The target is an anti-sigma factor antagonist from Planctomycetia.

Target sequence: MTNTKRIDVSESASVTVVRFKDSKIIDPESIQELGAELFDLIEQDDRKKLVLNFSDIEFLSSAALGKLITFDKKAKRAGSRLILTNISPEIFQVFAITNLDKLFEIKDTEADGLAVL

Starting nanobody, numbered sequentially along the chain: QVQLVETGGGLVQAGGSLRLSCAASGNISDLLATGWYRQAPGKQRELVAAIYFDGGTIYADSVQGRFTISRDNAKNAVYLQMNSLTPEDTAVYFCNAWRAAVSGGSFIEDYWGQGTQVTVSS

Folding the sequences together gives this model.
């Protein structure tokens, strides 16, 4: 496990499970660090099966969502599979309104995400 | 404030092509996405395509493979190339954009152009 500032990374049944250390990802430095840490999972560590668990997230800006979109694109290009889980109803409305629910593979819970990987 | 201006609509024969343009101006540096919706008479407005800030794209099933969304960052413009048009594509096409900021609840700012008519004759 790499010592990271923005994410917690663990393994469950050969799947990389990511949790967020911050409930709100607002400032530009935090957003850049978040992006870099996520991208490293693909580009440095070549993780093939990933779950991002949103249980701890209360706020996402457009810039943070942009990092997630870039992360998904990098994962797809590398042949990795990314599933987002545990998205609160309030945050899910943002995904639904902006059609990001059509871009990402989303499951209700971490267990549901693990079950399909 | 964001301003969106659509151009490129018109009348075209079935099987033909059109290219719509959406020019964006104002406070546009942190938009999440720009996209195209359409509304045919008596129908609900529906998503056609969207392009996200880092280049991700989505398409409605009905246009997949026929329409292509693209962006020119130098011109602050988004394009919709529409090929193999059918009369079912006849609609007013609207450019839109989103800015997302979620704080204790969901909040989306959305911006809309005036729309441009596309008519596909048989």
């Amino acid at each position: 496990m790499t010592n990271t500032k923005r994410i917690d990374v663990s393994e469950s049944a050969s799947v990389t499970v990511v949790r967020f250390k911050d409930s709100k990802i607002i400032d530009p430095e935090s957003i850049q660090e978040l992006g870099a840490e996520l991208f490293d999972l693909i580009e440095q560590d070549d993780r093939k099966k990933l779950v991002l668990n949103f249980s701890d997230i209360e706020f996402l800006s457009s810039a943070a969502l942009g990092k997630l979109i870039t992360f998904d694109k990098k994962a797809k290009r590398a042949g990795s599979r990314l599933i987002l889980t545990n998205i609160s109803p309030e945050i899910f409305q943002v995904f639904a309104i902006t059609n990001l629910d059509k871009l990402f593979e989303i499951k209700d819970t971490e267990a549901d995400g693990l079950a399909v990987l | 404030q964001v301003q969106l201006v659509e151009t490129g609509g018109g009348l075209v024969q079935a099987g033909g092509s059109l290219r719509l343009s959406c020019a964006a101006s104002g406070n546009i540096s942190d938009l999440l996405a720009t996209g195209w919706y359409r509304q045919a008479p008596g129908k609900q407005r529906e998503l056609v395509a969207a392009i996200y800030f880092d280049g991700g794209t989505i398409y409605a099933d009905s246009v997949q493979g026929r329409f292509t969304i693209s962006r020119d960052n130098a011109k602050n413009a988004v394009y919709l190339q529409m090929n193999s048009l059918t009369p079912e594509d006849t609609a007013v096409y609207f450019c839109n954009a989103w800015r997302a900021a979620v704080s204790g609840g969901s909040f989306i700012e959305d911006y809309w152009g005036q729309g441009t008519q596309v008519t596909v004759s048989s």

All structures and binding outcomes here are computed predictions, not measurements.

With Gly56Thr in CDR2 and Trp98His in CDR3, the nanobody is predicted to grip the target better. Gly56 only grazes the target's Ile69, whereas threonine has a side chain to rest against Leu103. His98 keeps the tryptophan's contact with the target's Thr98, and also packs against Ile97 and hydrogen bonds to its backbone. Either mutation could be responsible, and both enter the current lead.

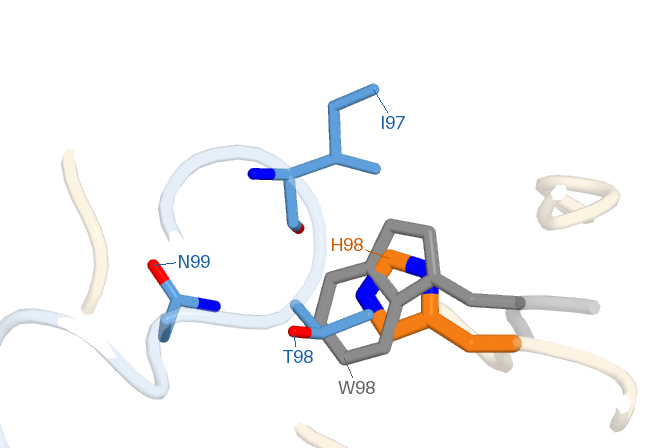
Trp98His beside the target's Ile97, Thr98 and Asn99, with the old side chain gray, the new one orange and target residues blue. Only one of the repeated predictions is pictured each time, with dashes for its possible hydrogen bonds; some don't hold up in repeat predictions, and the text doesn't count them.

The next variant carries Asp110Trp in CDR3, which hurts predicted binding. Tryptophan packs against the target's Ile97, which the aspartate hardly reaches. But the binder's His98 loses its own packing there, and its Leu32 leaves the target's Thr98. The large ring may be displacing more useful contacts than it supplies.

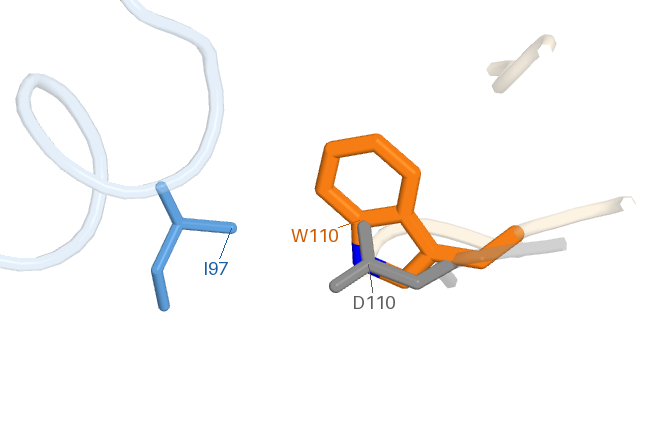
Asp110Trp next to the target's Ile97.

Engineered into the current lead, Tyr52Gly in CDR2 is expected to loosen binding drastically. The tyrosine lies against the target's Ile69 and Leu100 and hydrogen bonds to the backbone of Thr98. Glycine offers neither ring nor hydroxyl, and no reliable binding pose emerges, suggesting that this side chain anchors the complex.

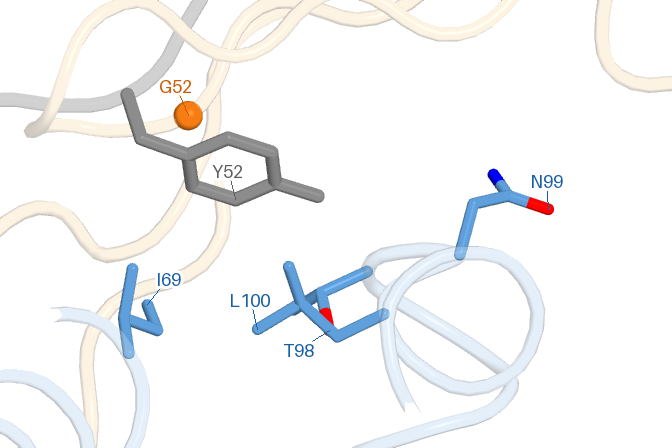
Tyr52Gly with the target's Ile69, Thr98, Asn99 and Leu100.

The CDR1 mutation Leu32Glu comes out as strongly affinity-reducing in the prediction. Leucine contacts the target's Ile69 and Thr98, while glutamate sits against Ser62 instead. The pose shifts, and the binder's His98 and Ile108 both lose their packing on the target's Ile97. A charge is probably hard to accommodate on this largely nonpolar surface.

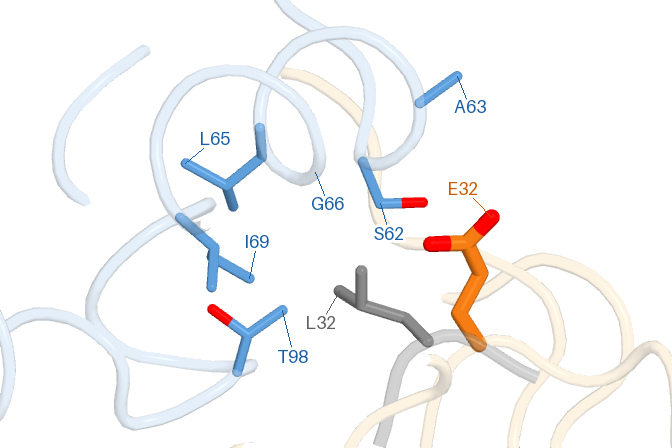
Leu32Glu among target residues including Ser62, Leu65, Ile69 and Thr98.

The short version for Tyr52Asp with Ile58Thr, both in CDR2: likely much worse binding. The pair gives up the tyrosine's ring and hydroxyl and shortens the isoleucine that touches the target's Asn99 and Leu103. No trustworthy pose is found. Given the glycine result, losing Tyr52 could be enough, so this says little about Thr58.

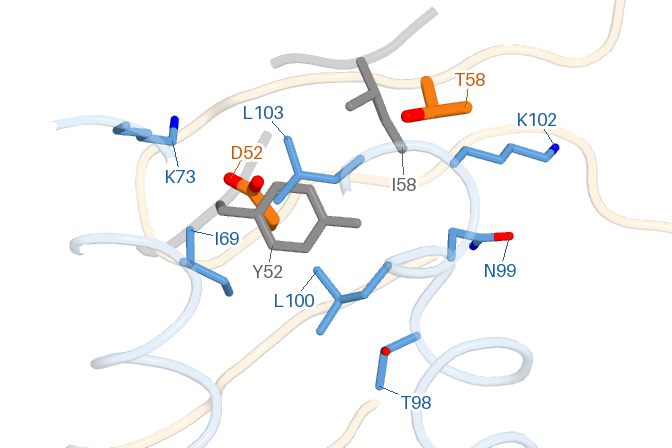
Tyr52Asp and Ile58Thr near target residues including Ile69, Asn99, Leu100 and Leu103.

With Ala100Val in CDR3, the modelled grip on the target improves. In the current lead, alanine just brushes the target's Ser62. Valine packs against Ser61, Ser62, Leu65 and Val94, and its backbone hydrogen bonds to Ser62, as the alanine's does in the starting design. The binder's Val102 also regains the target's Phe59. The added methyl groups seem to fill a gap and steady the loop, and Val100 is carried forward.

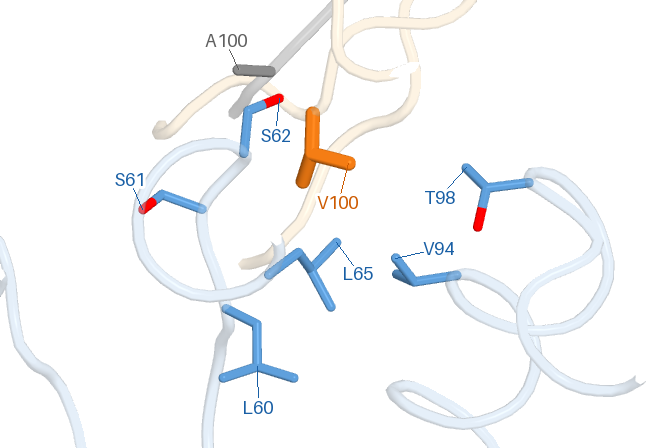
Ala100Val with target residues including Ser61, Ser62, Leu65 and Val94, the old binder overlaid on the new pose.

Next comes Ile108Val, also in CDR3, which helps computed binding. Isoleucine contacts the target's Val94 and Ile97. Valine keeps both and adds Thr98, despite being one carbon smaller. The shorter branch may let the loop settle closer to the target helix. Val108 joins the current lead.

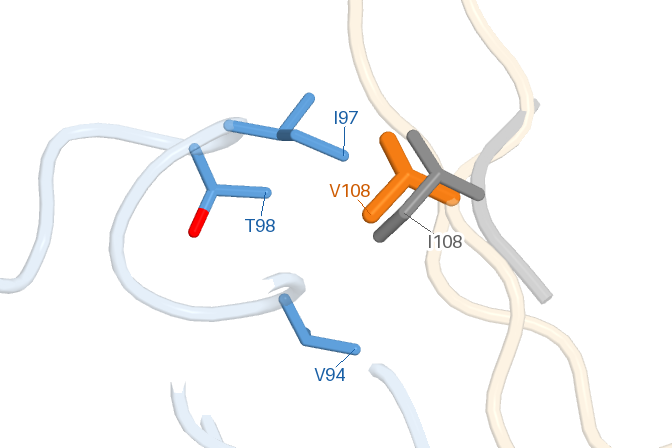
Ile108Val beside the target's Val94, Ile97 and Thr98.

Introduced into that design, the CDR3 mutation Ser106Arg weakens predicted binding. Serine hydrogen bonds to the backbone of the target's Leu60, while arginine finds no lasting partner. The binder's Val102 also loses the target's Ser61, and its Leu32 loses Ile69. A short polar side chain appears better suited to pinning this loop against the target's backbone.

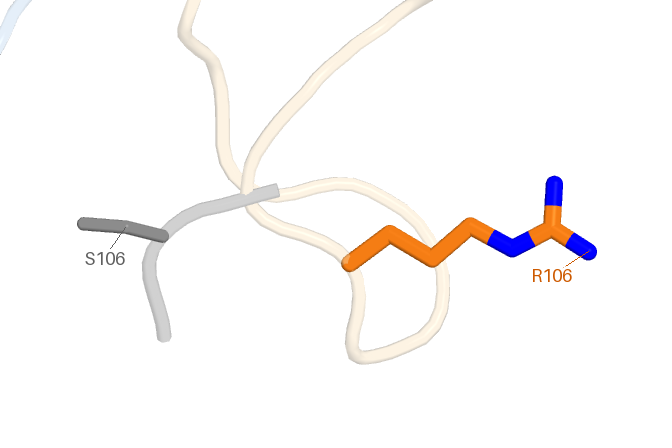
Ser106Arg, with the old binder overlaid on the new pose and no target residue near enough to draw.

For Ile58Glu in CDR2, the computed verdict is a large loss of affinity. Isoleucine rests on the target's Asn99 and Leu103, whereas glutamate only skims Asn99 and Lys102, forming no salt bridge with the lysine. Contacts rearrange elsewhere, including the loss of packing between the binder's framework Leu47 and the target's Lys102. Nonpolar cover for Leu103 seems more valuable here than a potential charge pair.

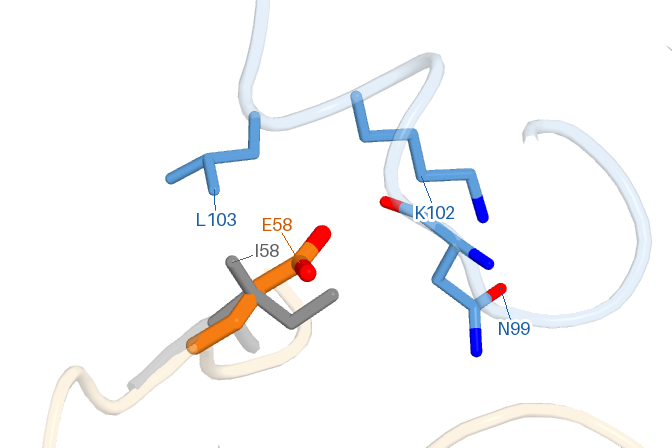
Ile58Glu near the target's Asn99, Lys102 and Leu103.

In brief, Tyr52Asn likely means far worse binding. In the current lead, the tyrosine packs on the target's Ile69 and Leu100 and hydrogen bonds to the backbone at Thr98 and Asn99. Asparagine, like glycine and aspartate, yields no dependable pose. It can form hydrogen bonds but is neutral, so the shared problem is probably the missing reach and surface of the ring.

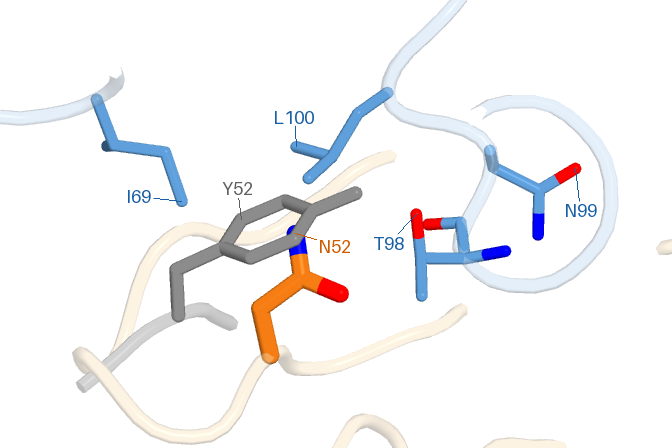
Tyr52Asn with the target's Ile69, Thr98, Asn99 and Leu100.

With Arg99His in CDR3, the nanobody is expected to hold the target about as well as before. Arginine makes only glancing contact with the target's Ser62, and histidine hydrogen bonds to it. The bond brings no evident benefit, perhaps because water serves the serine equally well. The current lead keeps Arg99.

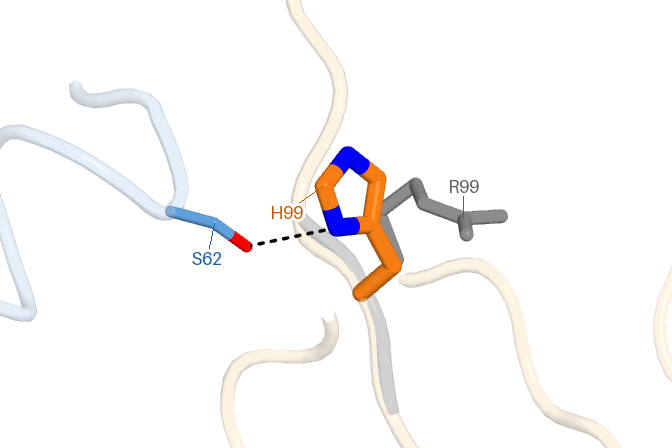
Arg99His next to the target's Ser62.

Another variant combines Gly104Pro and Val108Tyr in CDR3, which badly hurts predicted binding. Proline loses the glycine's faint touch on the target's Phe59, and tyrosine retains Ile97 but not Val94 or Thr98. The binder's Phe107 picks up Phe59, Glu90 and Val94, while its Val102 leaves Ile26 and its Ser106 loses the bond to Leu60. Either the rigid proline or the bulky tyrosine could be reshaping the loop.

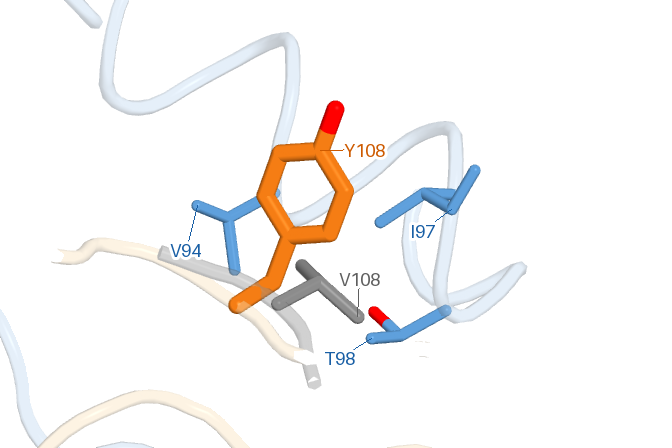
Val108Tyr beside the target's Val94, Ile97 and Thr98.

Placed in the current lead, Thr56Leu sharply loosens modelled binding. Threonine packs against the target's Leu103, and leucine touches both Leu103 and Ile69. These contacts do not explain the drop. The site may need threonine's compact shape or its hydroxyl.

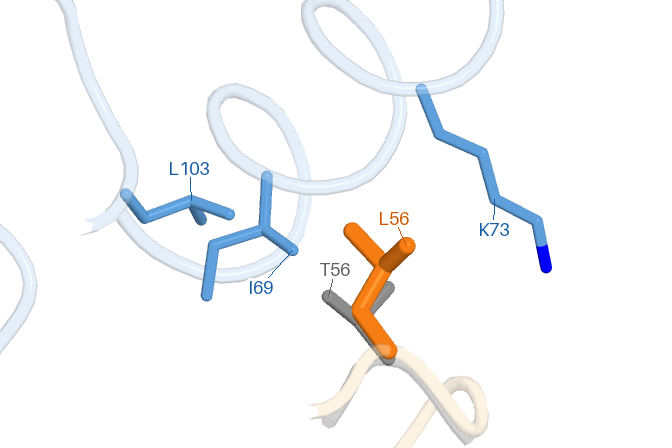
Thr56Leu with the target's Ile69, Lys73 and Leu103.

Arg99Asp is classed as affinity-neutral in the prediction. Like histidine, aspartate turns a marginal contact with the target's Ser62 into a hydrogen bond, though the binder's Leu32 slips off Ile69. Since even reversing the charge makes little difference, this position appears to contribute little. Arg99 stays.

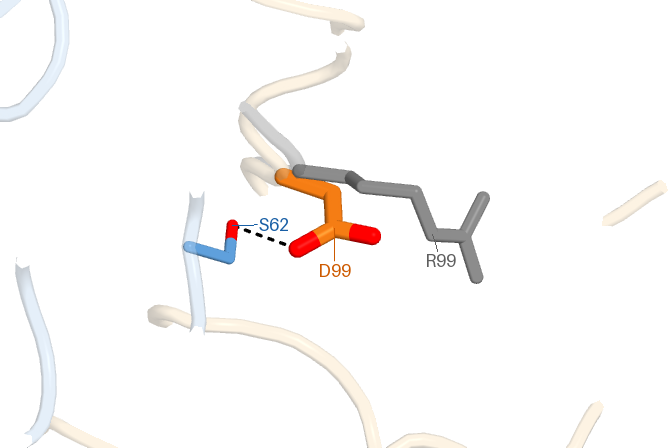
Arg99Asp next to the target's Ser62.

The short version for Phe53Ile in CDR2: likely better binding. Phenylalanine lies on the target's Gly66 and Ile69, while isoleucine scarcely meets Gly66, so any gain seems indirect. The binder's Asp54 now packs on Ile69, its Leu32 trades Ile69 for Ser62, and its Asp30 backbone bonds to Ser62, although its Ile58 loses the target's Asn99. Removing the ring may let neighbouring residues seat better. Ile53 enters the current lead.

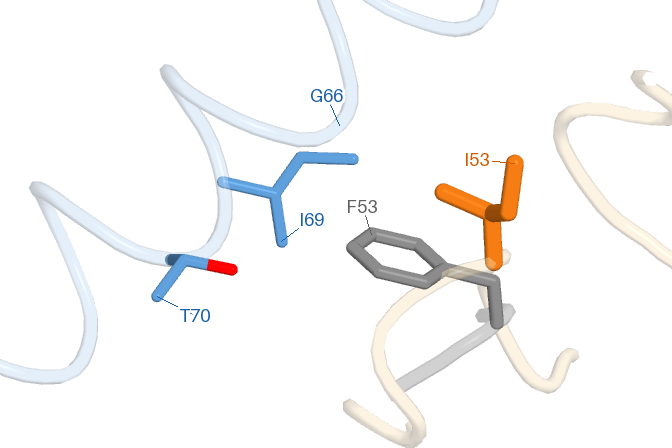
Phe53Ile beside the target's Gly66, Ile69 and Thr70.

With Asp54Arg in CDR2, the predicted grip is far worse. Aspartate packs on the target's Ile69, hydrogen bonds to Thr70 and its backbone, and forms a salt bridge with Lys73. With arginine, no credible pose is found. A long, positive side chain would plausibly crowd this helix and repel the lysine.

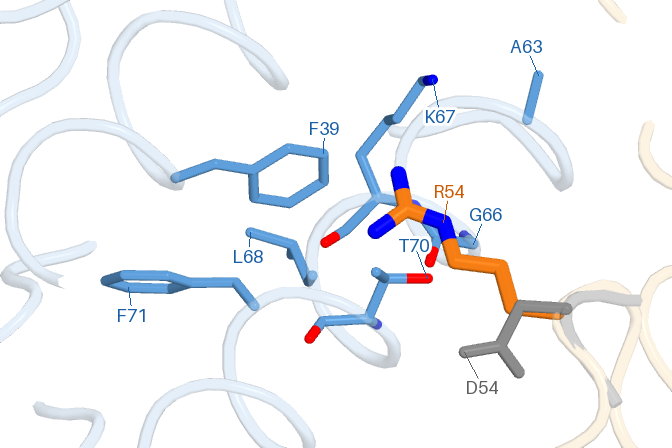
Asp54Arg overlaid on the earlier design's pose, among target residues including Gly66, Lys67, Thr70 and Phe71.

The next variant has Thr56Asp, which hurts computed binding. Threonine now contacts the target's Ile69 and Leu103 and hydrogen bonds to Lys73. Aspartate touches Ile69 and Lys73 but loses Leu103 and the hydrogen bond, and the binder's Val100 loses its backbone-to-backbone bond with the target's Ser62. With both leucine and aspartate faring worse, the site seems to suit a small side chain that is partly polar and partly nonpolar.

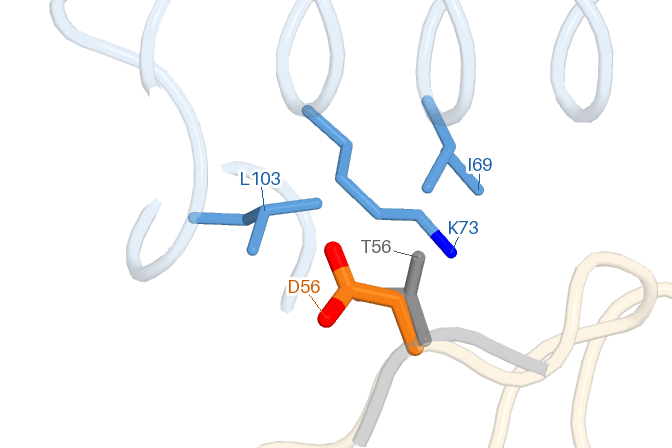
Thr56Asp with the target's Ile69, Lys73 and Leu103.

The best design overall carries Phe53Ile, Gly56Thr, Trp98His, Ala100Val and Ile108Val. It has a confidently modelled interface and is predicted to bind far better than the starting nanobody.

Final sequence: QVQLVETGGGLVQAGGSLRLSCAASGNISDLLATGWYRQAPGKQRELVAAIYIDGTTIYADSVQGRFTISRDNAKNAVYLQMNSLTPEDTAVYFCNAHRVAVSGGSFVEDYWGQGTQVTVSS

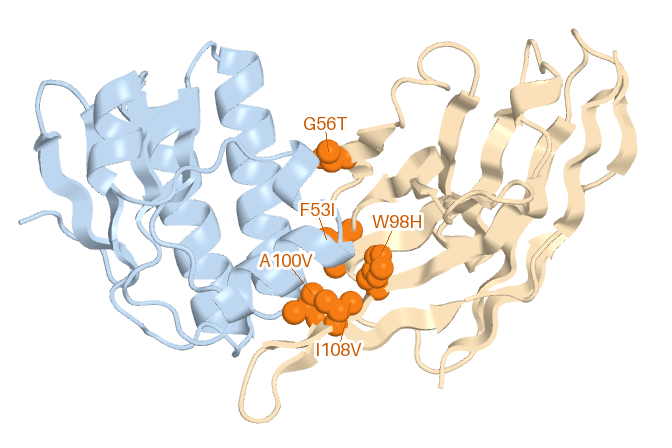
The final complex, with the target pale blue, the binder pale orange and side chains that differ from the start as orange spheres.

For this target, the predictions favor close-fitting nonpolar side chains supported by a few well-placed polar groups. In CDR2, they favor Tyr52 against the target's Ile69 and Leu100, where its hydroxyl can reach the backbone of Thr98. The binder's Asp54 supplies a short, negative partner for the target's Thr70 and Lys73, and its Thr56 spans Ile69, Leu103 and Lys73. Binder positions 32 and 58 do better with aliphatic residues than with glutamate, and position 53 with isoleucine than with phenylalanine.

In CDR3, the predictions favor compact valines at 100 and 108 to cover the target's Leu65, Val94, Ile97 and Thr98. The binder's His98 packs alongside, though it was never tested alone. Hydrogen bonds from the Val100 backbone to the target's Ser62, and from the binder's Ser106 to the backbone of Leu60, appear to hold the loop in place. Binder position 99 tolerates either charge.

The predictions argue against small replacements for the binder's Tyr52, arginine at 54 or 106, leucine or aspartate at 56, tryptophan at 110, and the combination of Pro104 with Tyr108. Across these variants, a new contact is a poor guide by itself, and what seems to count is how well the surrounding interface fits afterwards.